Design review of a minibinder against a Halomonas glutathione S-transferase family protein

The binder covered a largely helical surface of the target, a glutathione S-transferase family protein from Halomonas, where aromatic and aliphatic side chains lay among charged ones. All structures and changes in binding described here were computed from modelled interfaces, and none was measured.

Target sequence: MPLSSGAIWRRHLLPSSPAARAQVDQWLSFIVTEMEQPLWNQAKHKFALPTDKRVPAILPVCAWEFQRALSALERRYNGQENLVGNTFTLADLFLTHTLSWAVSMKHRLPEPLLAYRERHIQRAAMARAIEKEQAAAES

Starting binder, 63 residues: SAERQWKVVPKGEISPENLYLARRILELVSAEFDPDAPDFREEFTELLRELGLTDVEVVPDDQ

In silico complex, binder last:
Amino acid sequence: MPLSSGAIWRRHLLPSSPAARAQVDQWLSFIVTEMEQPLWNQAKHKFALPTDKRVPAILPVCAWEFQRALSALERRYNGQENLVGNTFTLADLFLTHTLSWAVSMKHRLPEPLLAYRERHIQRAAMARAIEKEQAAAES
Amino acid sequence: SAERQWKVVPKGEISPENLYLARRILELVSAEFDPDAPDFREEFTELLRELGLTDVEVVPDDQ
Repeated sequence: MPLSSGAIWRRHLLPSSPAARAQVDQWLSFIVTEMEQPLWNQAKHKFALPTDKRVPAILPVCAWEFQRALSALERRYNGQENLVGNTFTLADLFLTHTLSWAVSMKHRLPEPLLAYRERHIQRAAMARAIEKEQAAAES
Repeated sequence: SAERQWKVVPKGEISPENLYLARRILELVSAEFDPDAPDFREEFTELLRELGLTDVEVVPDDQ
């Protein structure tokens, strides 16, 4: 199988051990429910909903809920390069995206999480550049 | 070559949380990897199966 095939990315996104898979599942659940929900509510009431459906008073609550989720994340994050094991997994893909979403919504992130995000942005940019070069060579 | 887009649709009864998760995974994987790759649909479908997200179907987003 080619290194750029979907089989390569699939095998890297999910670990094989049951304990590691459970950790990925726990991370996804936390990110989707505790982090993304306040971000989505913030986005809905700032610009995604029709103007007459927006409730500006909820925005401070969204900020408070997101900061609470960040505090919980900080207690779980110990400076590791990858959230589960020693490889990039779906948990890292989700967290990196959610942290970028938080930055775009003007949330302030603790320095360890900013560093984590930056490392994974650089990883993704390198992966895209490699794939673009392979696609050009195959055309 | 034509650009491929995929969508996740229910195949039966599915919880709103699982449908959201499957669609979110599609968004993020499509941003990280090439959705035009010939094996993308099959590999993404297998990823969903490994996650237990089996009450969905991955179909072309042309309708």

The binder's first helix lay across target V32, E36, L90, L93, F94 and H97, and a loop led to a second helix facing target W9, R10 and L14. Each round made substitutions in the template, meaning the best design so far, and was compared with it.

Round 1. A22P+L28A+F33S was flagged as probably binding far more loosely than the template. Binder L28, in the first helix, had rested against target L93, F94 and H97, but alanine reached only F94. Serine at loop position 33 still met target W9, though with no ring to offer. Position 22 made no steady contact either way, but proline can disrupt a helix, so any of the three could have contributed.

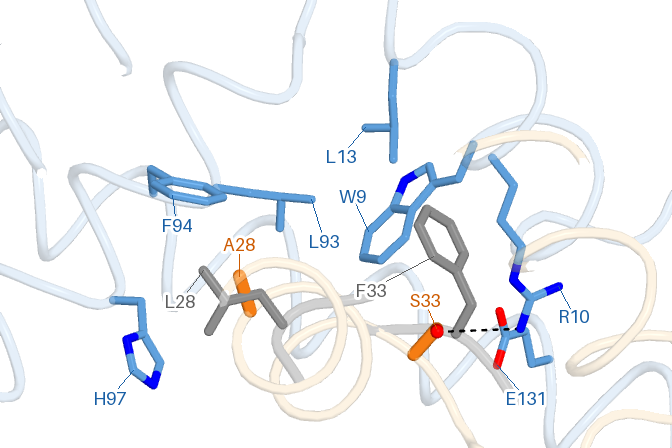
L28A+F33S near target W9, L93, F94 and H97, with old side chains gray, new ones orange and target residues blue. In every panel, a dashed line is a polar contact in that particular model; the text follows the consensus of the predictions, so the two can differ.

Round 2. With R24I+E32F+D34H included, the binder was predicted to underperform the template. In the first helix, R24 had formed a salt bridge with target E36 and a hydrogen bond to target H97, while E32 had paired with target R123. Isoleucine kept only a contact with target F94. Phenylalanine lay against target F88, L93 and A124, and loop residue H34 made a backbone hydrogen bond with target E131. These gains apparently fell short of replacing two salt bridges.

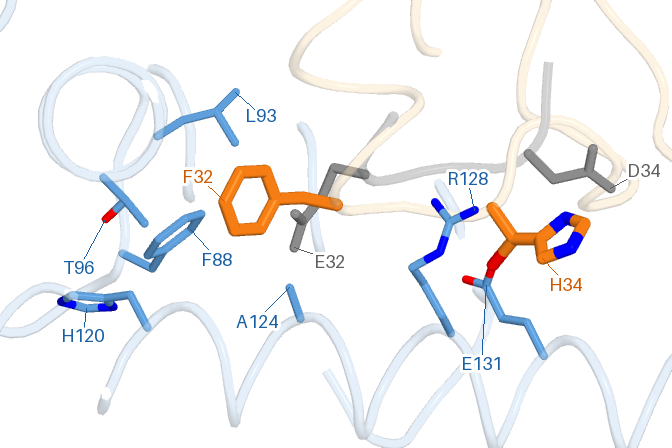
E32F+D34H near target F88, L93, A124 and E131.

Round 3. The R24D+A31E variant was set against the template, and its predicted binding was far inferior. No reliable pose emerged, so its contacts were unknown. In the template, binder A31 only grazed target R128, whereas R24 was closely engaged with target E36. An aspartate there would plausibly repel its former partner, though the two substitutions were not separated.

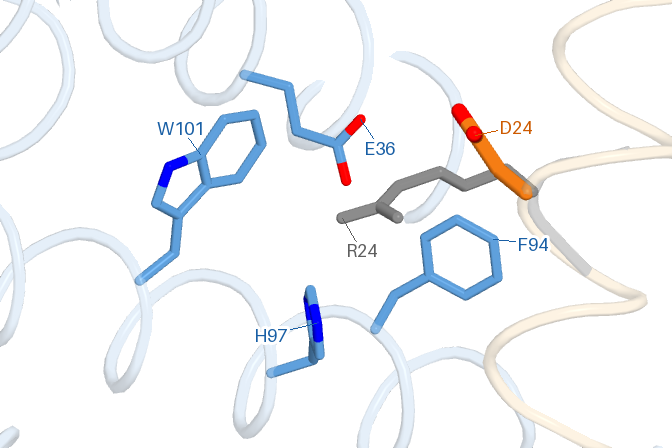
R24D laid onto the earlier design's pose, near target E36, F94, H97 and W101.

Round 4. E32R was flagged as probably looser than the template. Arginine kept the contact with target L93 and added target F88 and A124, but the salt bridge to target R123 disappeared. This single substitution suggested that complementary charge mattered more here than extra packing.

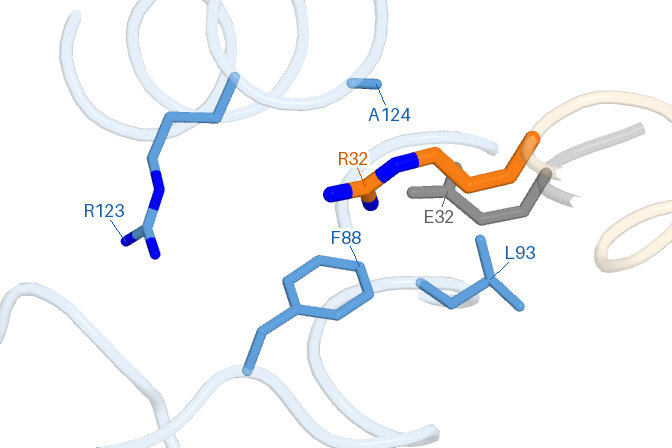
E32R near target F88, L93, R123 and A124.

Round 5. A binder carrying E13G+D34N+D39E was expected to track the template closely. Loop position 13 had no steady target contact before or after. N34 gave up the aspartate's faint touch on target E131, and E39, in the second helix, just brushed target S5. These peripheral changes seemed to matter little, and the template was kept.

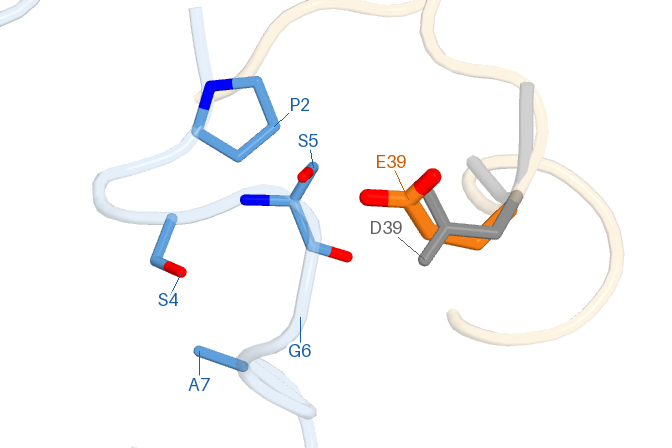
D39E near target S4, S5, G6 and A7.

Round 6. Set against the template, E32Q showed inferior predicted binding. Glutamine, similar in shape but uncharged, stayed against target L93 and lost the salt bridge to target R123. Binder D39 also replaced E43 as a salt-bridge partner of target R10. With round 4, this pointed to the value of a negative charge at position 32.

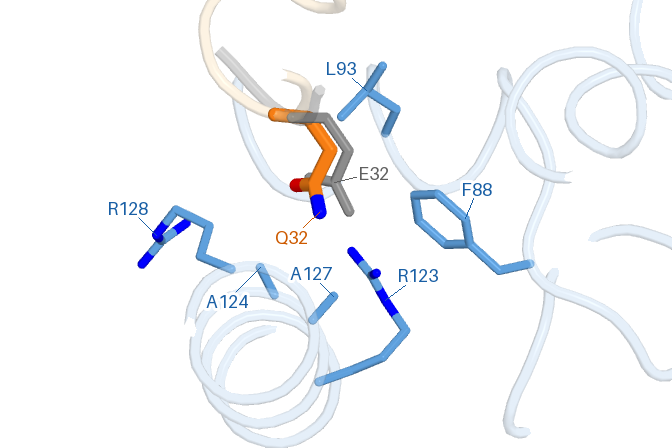
E32Q near target L93, R123 and A124.

Round 7. Y20W+L47G+L51M was flagged as probably far looser than the template. In the first helix, tryptophan stayed on target V32 but lost the tyrosine's hydrogen bond to target E36. In the second, L47 had leaned on target R10 and L14, which glycine scarcely reached, while M51 preserved the contacts with target L14 and L90. Glycine, which removes packing and destabilizes helices, was a likely but unproven culprit.

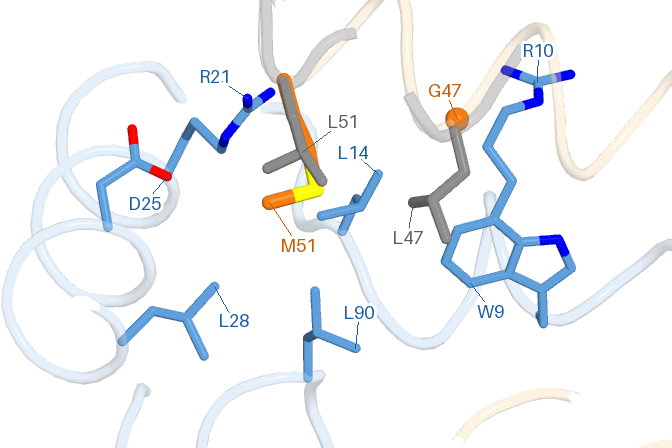
L47G+L51M near target R10, L14 and L90.

Round 8. With L28T+F33G, the binder was predicted to fall far short of the template. Threonine kept target F94 and H97 but lost L93, and glycine hardly met target W9. The pose shifted, taking binder L21 and R24 off target F94 and breaking the hydrogen bond from binder Y20 to target E36. As in round 1, shrinking both hydrophobic side chains seemed to undermine the centre of the interface.

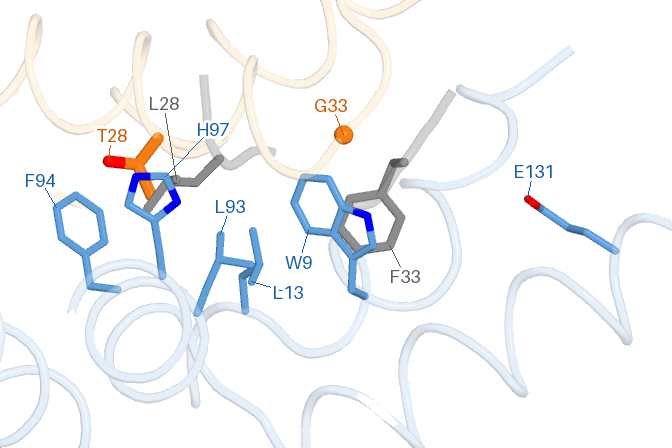
L28T+F33G near target W9, L93, F94 and H97.

Round 9. The I25F variant, compared with the template, had far inferior predicted binding. Phenylalanine touched target L90 and F94, as isoleucine had in the first helix. However, binder L21 and R24 lost target F94, and L21 displaced Y20 from target V32. The large ring may have crowded its neighbours out of position.

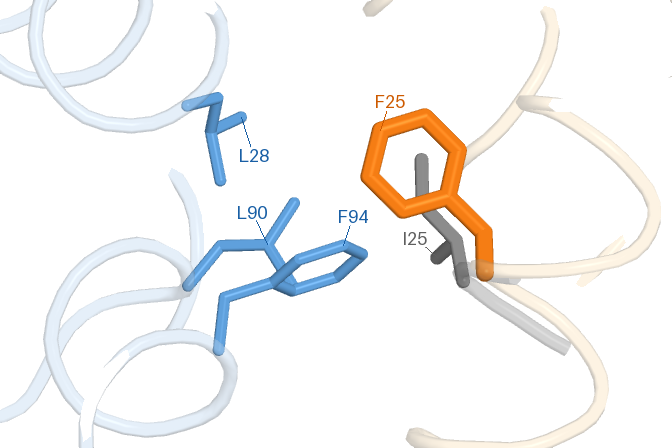
I25F near target L28, L90 and F94.

Round 10. L51H was flagged as probably looser than the template. This second-helix leucine had covered target L14 and L90. Histidine left both and hydrogen-bonded to target D25, while binder L47 picked up target L90. One polar contact appeared to be a poor exchange for burying a leucine on this greasy patch.

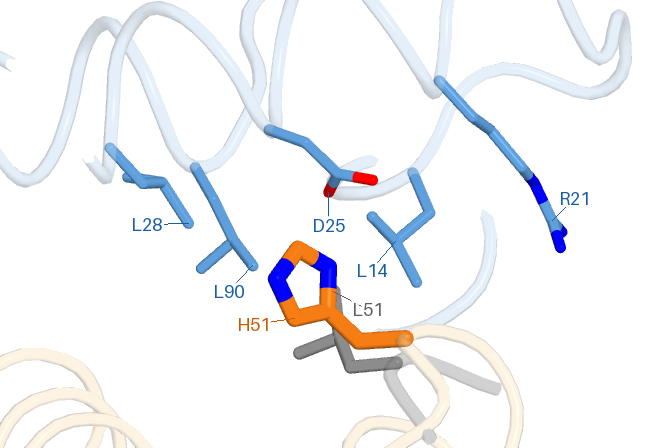
L51H near target L14, D25 and L90.

Round 11. As long as Y20Q was included, the binder was expected to underperform the template. Tyrosine had packed against target V32 and hydrogen-bonded to target E36. In a shifted pose, glutamine instead met target H97 and hydrogen-bonded to target E133, and binder R24 lost its salt bridge to target E36. Tyrosine's combination of ring and hydroxyl probably helped hold the first helix in register.

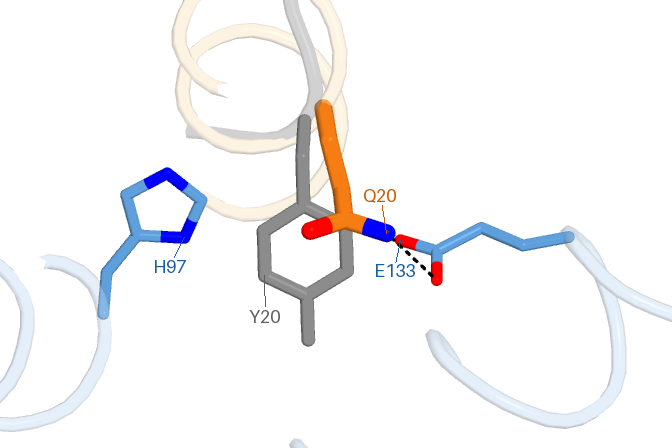
Y20Q, with the old binder laid onto the new pose, near target H97 and E133.

Round 12. The I25H+E46L variant was indistinguishable from the template in predicted binding, and was not carried forward. Histidine retained target L90 and F94, and leucine, in the second helix, lay against target R10 as glutamate had. Binder L21 moved from target F94 to V32, but unlike in round 9, binder Y20 and R24 held their contacts. The smaller ring may have fitted more easily, or L46 may have offset a cost.

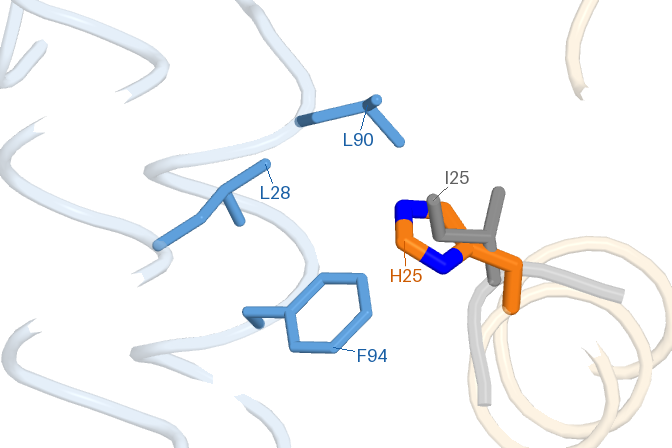
I25H near target L28, L90 and F94.

Round 13. E17I+E46L was flagged as probably tighter than the template, and became the new template. E17, in the first helix, had made no steady contact, whereas isoleucine settled onto target V32 and T33. L46 again lay against target R10. Binder R24 gained target W101, and its hydrogen bond to target H97 passed to binder E32. The extended hydrophobic contact at position 17 was the likelier cause, although E17I was never tested alone.

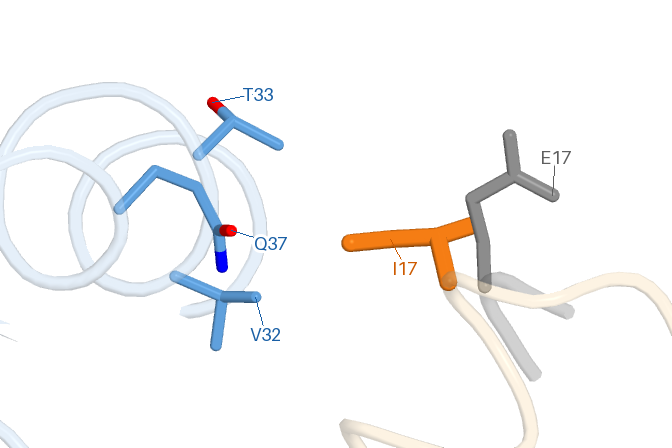
E17I near target V32, T33 and Q37.

Round 14. With V29A, the binder was predicted to bind far more weakly than the template. Valine had packed from the first helix against target W9, while alanine only skimmed target W9 and L93. Binder R24 also lost its packing against target E36. So large an effect from two methyl groups suggested that the tryptophan needed a snug cover.

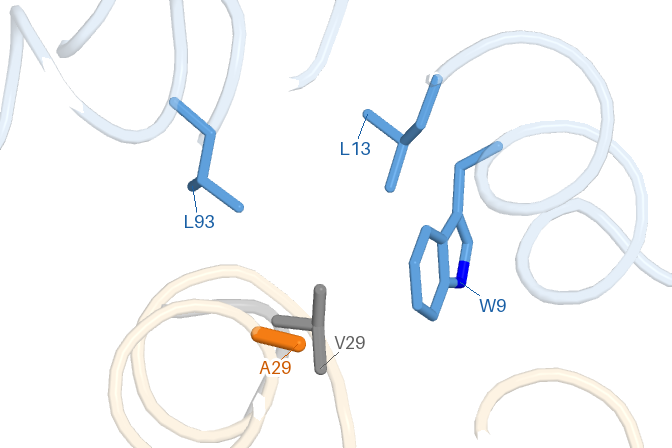
V29A near target W9, L13 and L93.

Round 15. Against the template, A31E+E32L+D39E had inferior predicted binding. E31 gained a hydrogen bond to target H97. L32 touched target L93 and A124 but gave up glutamate's hydrogen bond to target H97 and salt bridge to target R123, and E39 lost the aspartate's contact with target G6. The missing salt bridge, shared with rounds 2, 4 and 6, was the most consistent explanation.

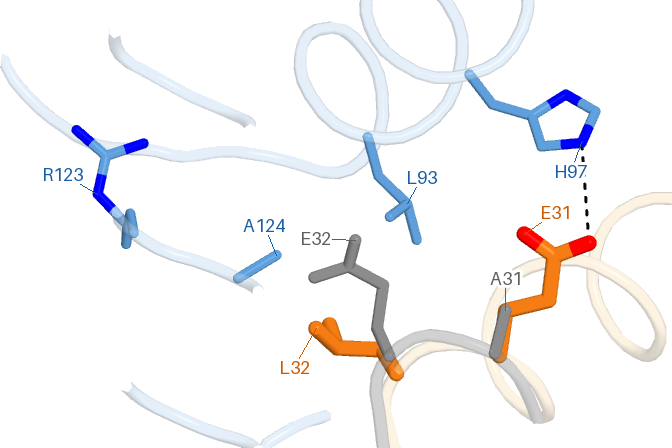
A31E+E32L near target L93, H97, R123 and A124.

Round 16. L28A+F33G+L46E was flagged as probably far looser than the template, and could not be placed with confidence. The substitutions removed the leucine that had covered target L93, F94 and H97 and the ring that had met target W9, and restored the starting glutamate opposite target R10. The result echoed rounds 1 and 8, though positions 28 and 33 again changed together.

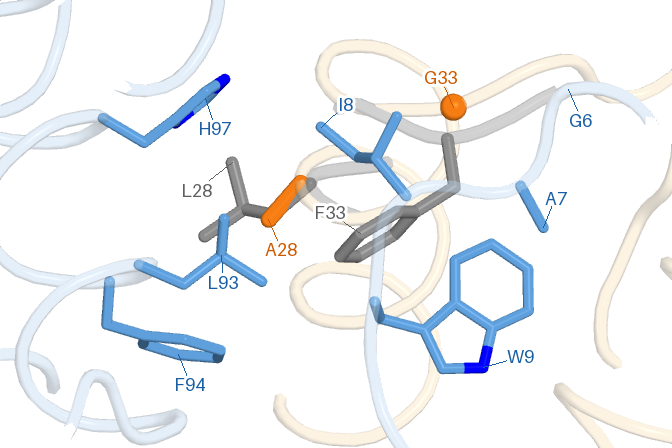
L28A+F33G near target W9, L93, F94 and H97.

Round 17. With F44I included, the binder was expected to outbind the template, and this variant replaced it. Phenylalanine in the second helix had made only glancing contact with target W9, whereas isoleucine packed against it. The compact, branched side chain probably fitted better beside the indole ring.

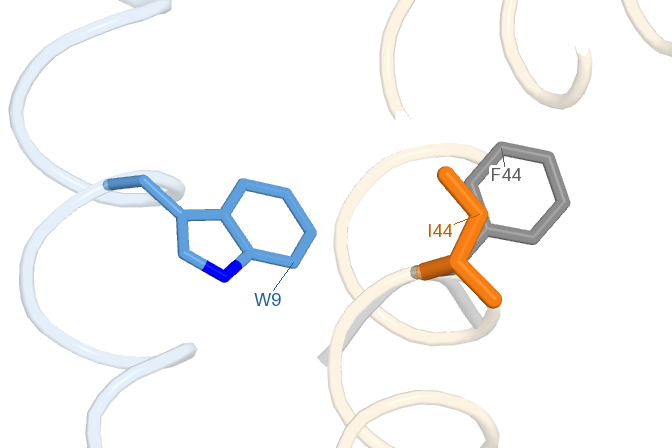
F44I near target W9.

Round 18. The I25T+A31I+A37D variant was set against the template, and its predicted binding was superior, so it was adopted. I25 had by then touched only target F94, while threonine, also branched but smaller, reached both target L90 and F94. I31 packed against target H97, which alanine had merely brushed, and loop residue D37 hydrogen-bonded to the backbone of target G6. Binder D34 came unfavorably close to the like charge of target E131, and binder D39 lost a hydrogen bond to target S4. No substitution could be credited separately.

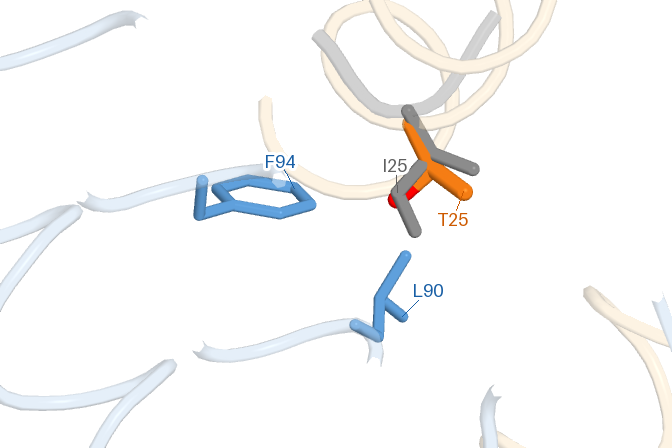
I25T near target L90 and F94.

The best design overall carried E17I+I25T+A31I+A37D+F44I+E46L. It had a confidently modelled interface and was predicted to bind far better than the starting binder.

Final binder: SAERQWKVVPKGEISPINLYLARRTLELVSIEFDPDDPDFREEITLLLRELGLTDVEVVPDDQ

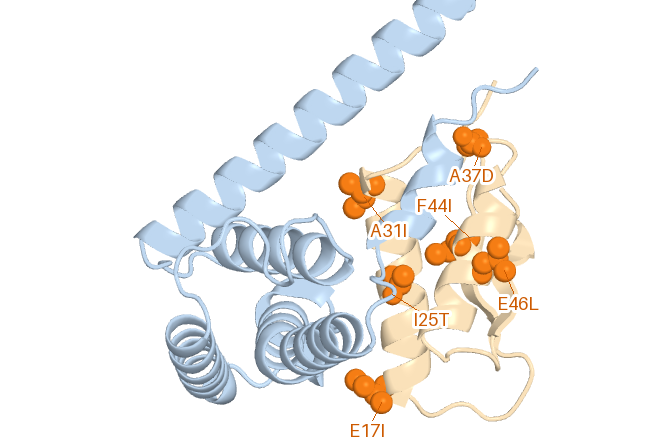
The whole final complex, with the target pale blue, the binder pale orange and side chains that differ from the start as orange spheres.

The predictions favored close hydrophobic packing held in place by matched charges. Target W9 was best served by binder V29 and, apparently, F33, with isoleucine preferred to phenylalanine at position 44, although that contact was no longer steady in the final model. Binder L28 covered target L93, F94 and H97, while L47 and L51 covered target L14. Position 25 took a compact side chain against target L90 and F94. The polar anchors were an acid at binder position 32 for target R123, and binder R24 and Y20 for target E36. Binder E43 and E50 paired with target R10 but were never varied. Isoleucines at 17 and 31 and an aspartate at 37 extended the interface, with support only from combined substitutions.

The predictions argued against shrinking V29, shrinking L28 and F33 together, or placing phenylalanine at 25, glutamine at 20 or histidine at 51. Variants lacking R24 or L47 also fared poorly, though each carried other changes. Every replacement of E32 came with weaker predicted binding, even when it added packing.